# A minibinder against a DUF3263 domain-containing protein

A tyrosine on one of the target's helices sits at the heart of this site, which also offers a patch of leucines and a run of arginines. The target is a DUF3263 domain-containing protein from Mycobacteriales, and the binder is an 87-residue helical minibinder. Every structure and every shift in binding here is computed, not measured.

Target sequence: MLSERDAELLAFEQQAGVRNPGAKEELIVRRFGISPVRYYQRLNQLVDCPDAWEAHPLLMGRLARIRDRRARDRYDSAHE

Starting binder: SSRELQELLNIVEELNKIARADPRLKRSPIGKKIDFVYSLLKAYVELAEPSEELQKAIVDTIVERMREKGARSLDEQLDVMVDILRR

Structure prediction before any mutation:
Amino acid sequence: MLSERDAELLAFEQQAGVRNPGAKEELIVRRFGISPVRYYQRLNQLVDCPDAWEAHPLLMGRLARIRDRRARDRYDSAHE
Amino acid sequence: SSRELQELLNIVEELNKIARADPRLKRSPIGKKIDFVYSLLKAYVELAEPSEELQKAIVDTIVERMREKGARSLDEQLDVMVDILRR
């Protein structure tokens, strides 16, 4: 079962839409009072959390695909 | 354009592999610092879409703080990274 804080993070991420990273990160600090690095740390944990998948399956699927692609791209760059 | 934050993550990832291979090092304060820095950098690099300006700003802040504190050992450098990334 998701905490109220986790549910707020996921609702924000789902509503964020397409915007530049700087603007989004300023809103994260303003809304949650945490750094963007800590925000993404929590999102990463939630991608591995079954309760998050139950509540937000399309969002979790999108985040998982982004994470997998970025990990692959970083590996490929390191082995050029 | 620079991928300085990804390069930092690569270095910390190798340190984490070394620390995880040795149970005493893994449980030590330096091993815990390595794991903390690794987990935060990895999540940010792999899920965030930060501009190159933001990535450079994070690295520049770390480097500047290391110079200010005279952080020469790995343990001192990790303390700087933990302080900046914990915020």

Binder helix 3 supplies most of the starting interface, with Y44 and the nearby loop residue A48 resting on that tyrosine, target Y40. Binder helix 1 reaches target R74, and the binder's C-terminus meets target S35. Each design is built on the current lead, initially the starting binder.

## The C-terminal edge

L85I changes a leucine in binder helix 5 that only grazes target S35, V37 and R38. Judged against the current lead, the variant's predicted hold is looser. It has no reliable placement on the target, and the light original contacts do not explain the loss.

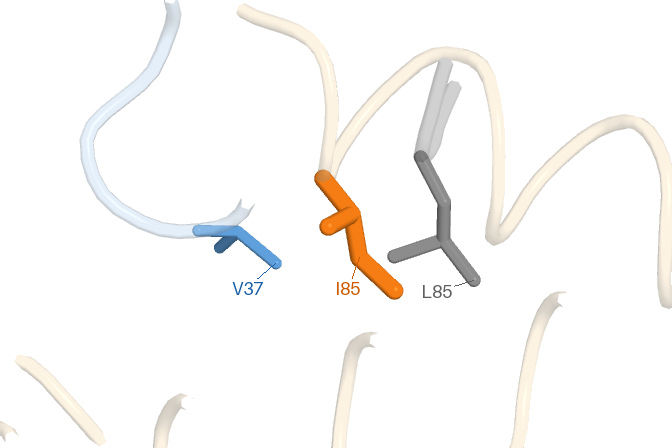
L85I beside target V37, with the old side chain gray, the new one orange and target residues blue. The close-ups each come from a single predicted structure, whose polar contacts are dashed; the description keeps to bonds found in a majority of the models.

The next design combines I58L, L85I and R87G. Binder I58, in helix 4, has no steady target contact, L85 brushes the target, and R87 forms backbone hydrogen bonds with target S35. Predicted binding gets much worse. No dependable complex emerges, and the damage cannot be assigned to any one change.

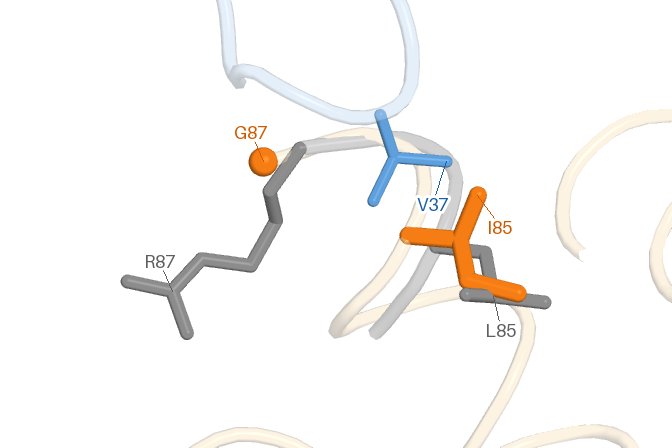
L85I and R87G near target V37.

## Helix 3 and the following loop

A43K replaces a helix 3 alanine that rests against target N44. This form is predicted to perform far worse than the current lead. Its placement is uncertain, but a long, charged lysine probably cannot fit where a methyl group sits.

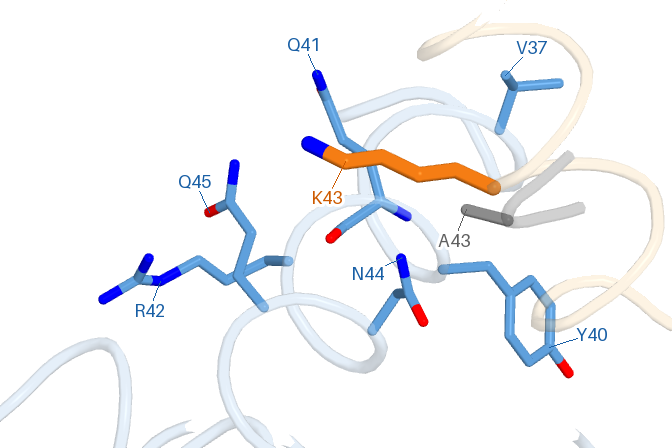
A43K laid onto the earlier pose, near target Y40, Q41 and N44.

A48K alters the loop alanine that touches target Y40 and hydrogen-bonds through its backbone to target R70. Modelled engagement wanes sharply, leaving no trustworthy pose. Lysine may crowd the tyrosine while bringing positive charge close to the arginine.

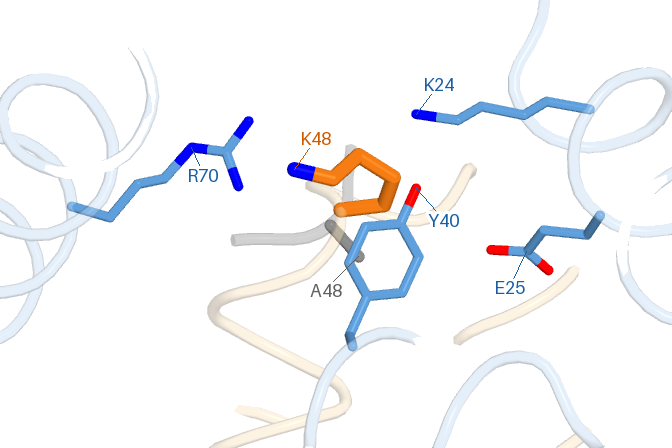
A48K laid onto the earlier pose, near target K24, E25, Y40 and R70.

Y44W, E46D and L54N come together. Binder Y44 hydrogen-bonds to target E25 and lies against P36, V37 and Y40. Binder E46 lines target R67, R70 and A71 and forms a salt bridge with R74, while binder L54, in helix 4, skims target P21, G22 and E25. The computed association is far weaker than in the current lead, with no settled pose. A bulkier ring lacking the hydroxyl, or a shorter acid, could be responsible, but neither is isolated.

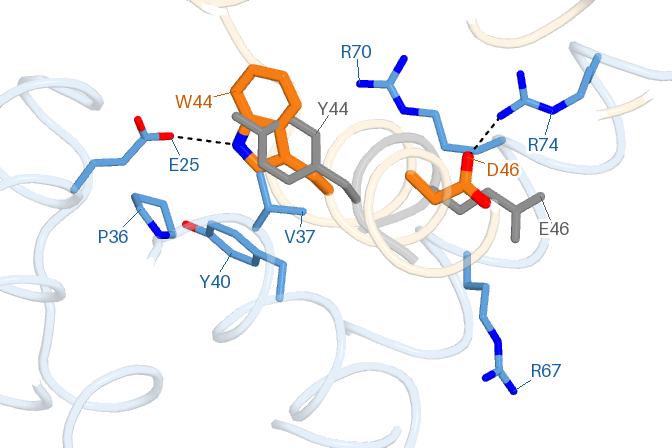
E46D and Y44W with target E25, V37, Y40, R70 and R74.

L47Y changes the last residue of helix 3, a leucine nestled among target L43, N44, L63 and R67. The variant is expected to be far inferior to the current lead. It finds no convincing position, suggesting that this partly hydrophobic pocket suits leucine better than a long, rigid phenol.

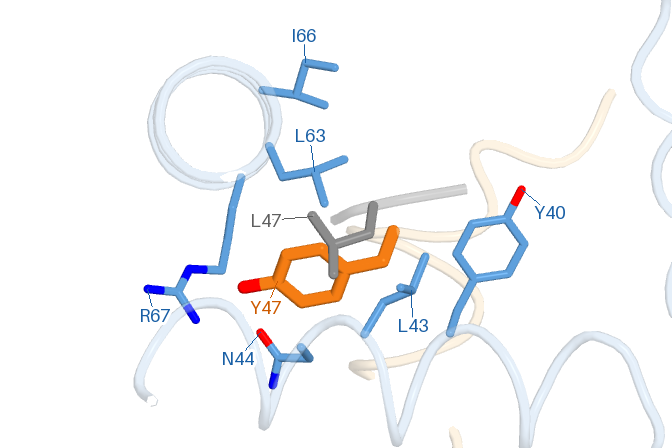
L47Y laid onto the earlier pose, among target L43, N44, L63 and R67.

## The loop and the C-terminus

E49P joins L85I and R87G. Binder E49, in the loop, forms a salt bridge with target R70, while binder L85 and R87 lie by target S35. The predicted hold is far firmer than the current lead's, and all three changes carry forward.

Binder P49 gives up the salt bridge and settles against target V18, P21 and Y40. Binder I85 meets target V37 and makes a backbone hydrogen bond to S35, which binder G87 now only brushes. Binder S51 and L54 gain contact with target P21 and G22, respectively. Proline plausibly stiffens the loop and offers a nonpolar surface, although its contribution is not tested alone.

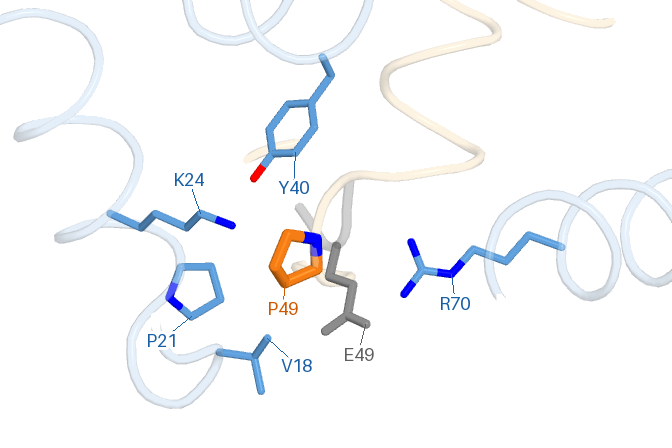
E49P with target V18, P21, Y40 and R70.

A48L, P49A and L54Y alter the alanine on target Y40, the proline beside it, and the leucine covering target P21, G22 and E25. Computed binding gets much worse, and the complex is poorly defined. Crowding by the larger side chains and a more flexible loop are both possible causes.

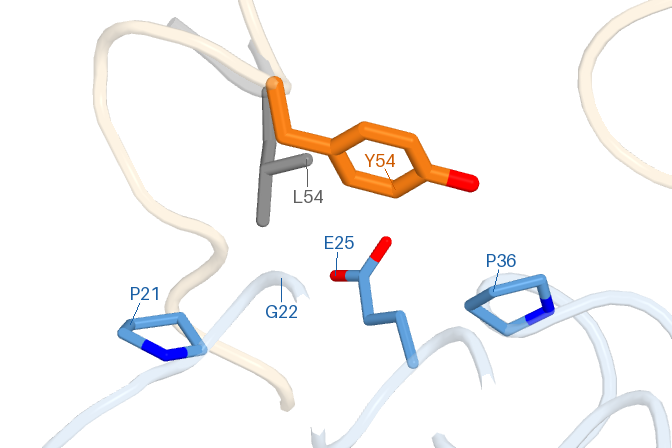
L54Y laid onto the earlier pose, near target P21, G22 and E25.

## Along the target's arginine-rich helix

N10E places an acid on binder helix 1, where the asparagine only just reaches target R74. This form is predicted to perform on a par with the current lead and is not kept. Despite its complementary charge, the glutamate makes no lasting target contact.

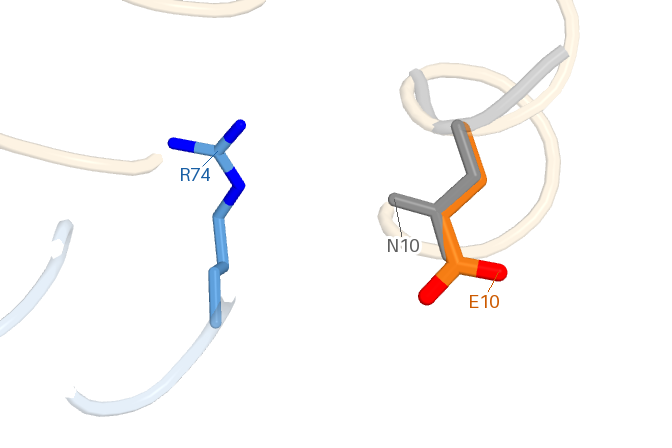
N10E near target R74.

L47P replaces the leucine held by target L43, N44, L63 and R67. Predicted engagement falls steeply, and no clear binding mode remains. Proline likely underfills the pocket and, lacking a backbone NH, may distort the end of helix 3.

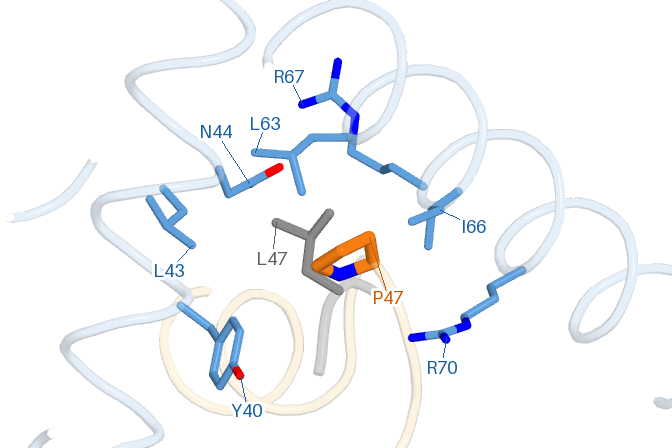
L47P laid onto the earlier pose, among target L43, N44, L63 and R67.

N10D puts a shorter acid in place of the asparagine that grazes target R74. The modelled association is about as strong as in the current lead, which stays. The aspartate does form a salt bridge with target R74, but its benefit may be offset by the cost of shedding water.

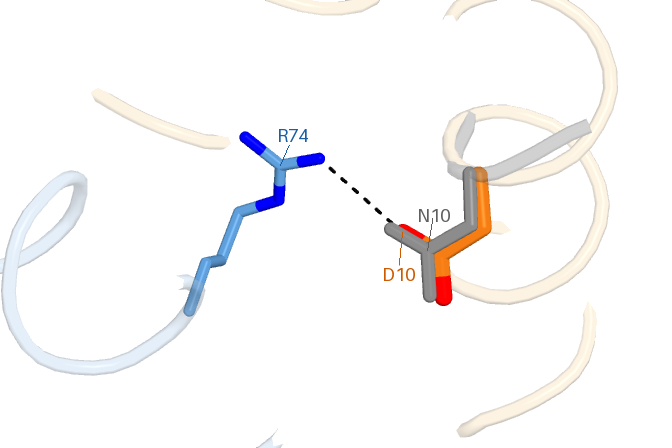
N10D near target R74.

## Around target R74, V37 and Q41

Q6L and I58L change a helix 1 glutamine lying against target R74 and a helix 4 isoleucine now lightly touching target V37. The pair is expected to make the binder superior to the current lead, and both are kept. Each leucine makes only glancing contact, so the interface does not explain the gain. Leucine's preference for helices may contribute.

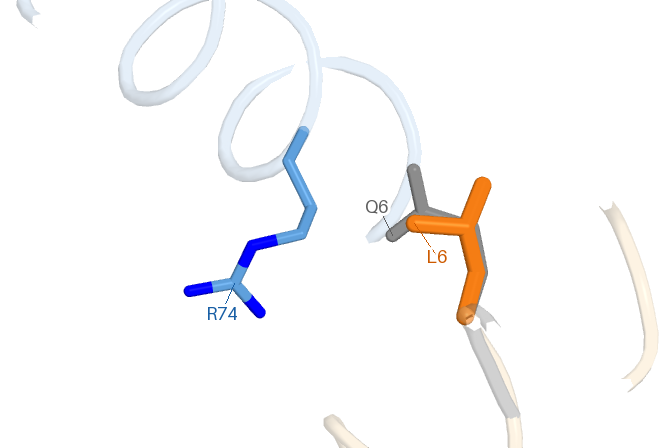
Q6L near target R74.

L40G removes a helix 3 side chain that presses on target V37, R38 and Q41. The predicted hold is far firmer, and this design becomes the current lead. Glycine itself scarcely meets the target, but binder F36 now lies against target Q41 and forms a backbone hydrogen bond with it, while binder L58 closes onto target V37. The leucine probably acted as a wedge, keeping neighbouring surfaces apart.

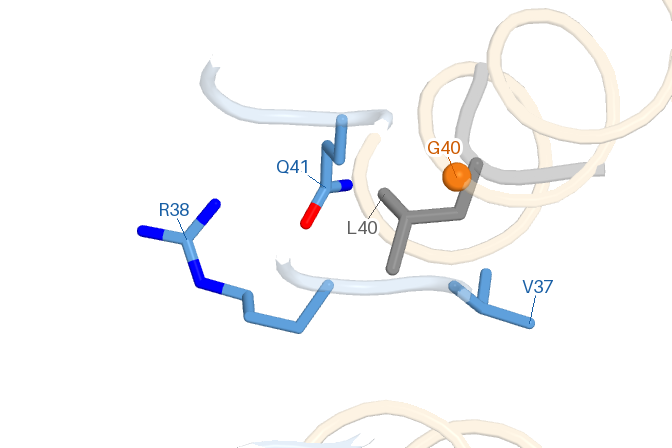
L40G with target V37, R38 and Q41.

F36M and Y44E replace two helix 3 aromatics, the phenylalanine on target Q41 and the tyrosine spanning target E25, P36, V37 and Y40. Predicted binding gets much worse, with no credible pose. Glutamate would lose the ring's packing and face the like-charged target E25, though the methionine may share the blame.

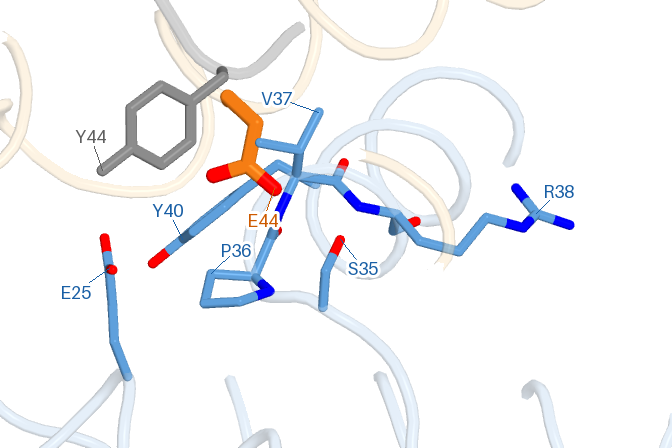
Y44E laid onto the earlier pose, near target E25, P36, V37 and Y40.

## The surfaces flanking target Y40

L54Q puts a polar amide where leucine covers target P21, G22 and E25. This form is computed to perform worse than the current lead. Glutamine hydrogen-bonds to target E25 and the backbone of P21. However, binder P49 leaves target P21 and Y40 for R70, and binder A48 loses its backbone bond to that arginine. The new hydrogen bonds seem to come at the expense of the loop's fit.

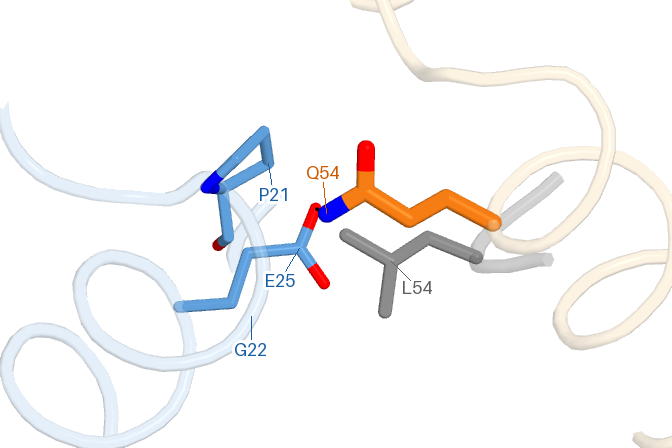
L54Q with target P21, G22 and E25.

L9D, F36N and P49I change the helix 1 leucine on target R74, the phenylalanine on target Q41 and the proline on target P21 and Y40. Modelled engagement wanes greatly. Binder D9 forms a salt bridge with target R74, and binder N36 hydrogen-bonds to target Q41, but binder I49 shifts to target I66. Binder L58 and I85 also lose their packing against target V37 and R38, respectively. Added polar contacts apparently fail to repay the lost packing.

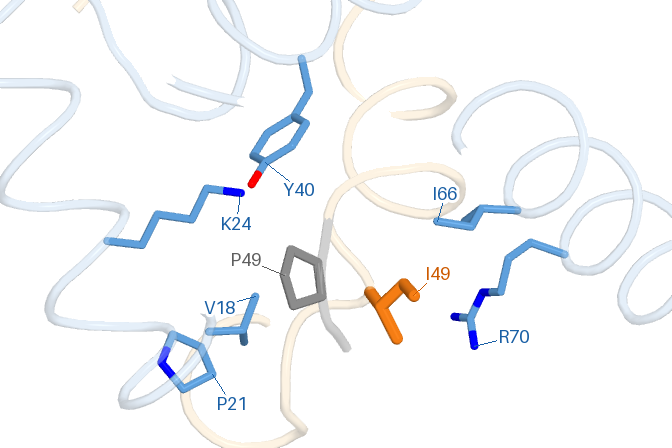
P49I with target P21, Y40, I66 and R70.

E46L, S51N and L54N replace the glutamate paired with target R74, the loop serine on target P21 and the leucine over target P21, G22 and E25. The predicted association is about as strong as in the current lead, so none is kept. Binder L46 loses the salt bridge but still lines target R67, R70 and A71, adding a backbone hydrogen bond to R70. Binder N51 stays on target P21, while binder N54 retains only target E25. Packing may matter more than charge at position 46, or gains and losses may cancel.

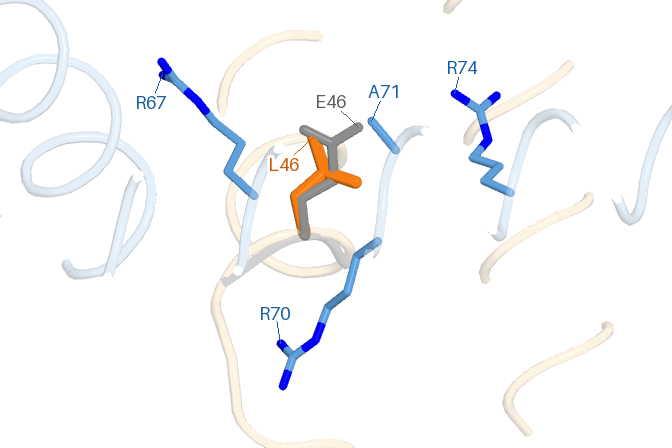
E46L with target R67, R70, A71 and R74.

L47Y, A48W and L54T alter the leucine in the pocket by target L43 and L63, the alanine on target Y40 and the leucine by target P21. The result is expected to be far inferior to the current lead. Binder Y47 loses both target leucines and reaches target A71, while binder W48 spreads across target Y40, N44, L63, I66 and R67. Binder T54 hydrogen-bonds to target E25, against which binder Y44 no longer packs. The large rings probably force a poorer seating, though no change is isolated.

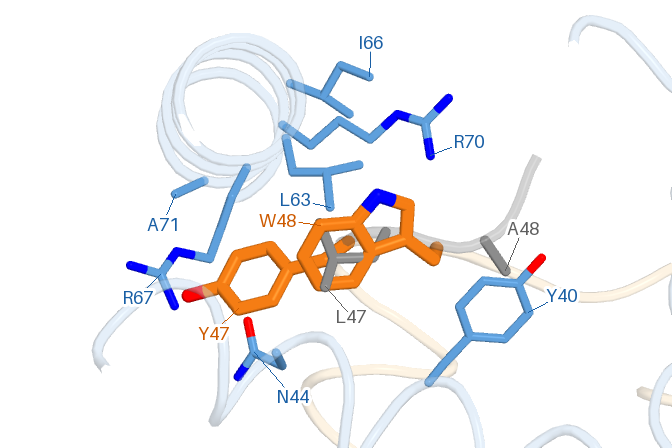
L47Y and A48W with target Y40, N44, L63, R67 and A71.

## The whole interface

The best design overall carries Q6L, L40G, E49P, I58L, L85I and R87G. It is predicted to bind far better than the start, with a confidently modelled interface.

Final binder: SSRELLELLNIVEELNKIARADPRLKRSPIGKKIDFVYSGLKAYVELAPPSEELQKALVDTIVERMREKGARSLDEQLDVMVDIIRG

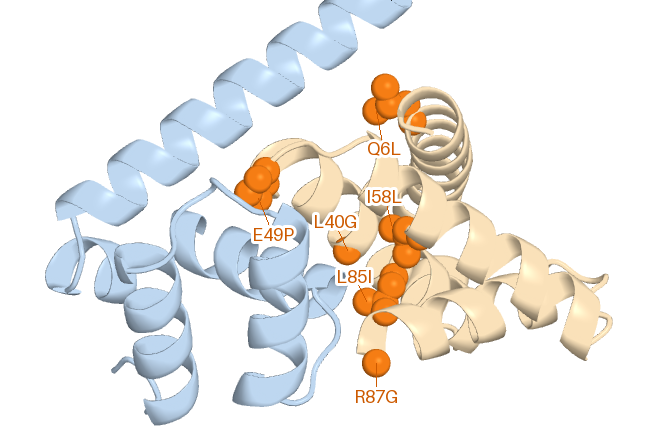
The final complex, with the target pale blue, the binder pale orange and side chains that differ from the start as orange spheres.

The predictions favor a close fit around target Y40, carried by binder helix 3 and the following loop. On the binder, that means leucine at 47 for the pocket by target L43 and L63, alanines at 43 and 48, and glycine at 40, which appears to let F36 reach target Q41. Leucine at 54 is preferred to glutamine over target P21, G22 and E25. Combined changes also support tyrosine at binder position 44, bonded to target E25, and proline at 49, against target P21 and Y40.

At the edges, binder L58 and I85 cover target V37, and binder E13 and E46 pair with target R74, although a further acid at position 10 brings no predicted gain. The predictions argue against lysine at 43 or 48, against tyrosine or proline at 47, and against gaining hydrogen bonds or salt bridges at the cost of the loop's packing on target Y40.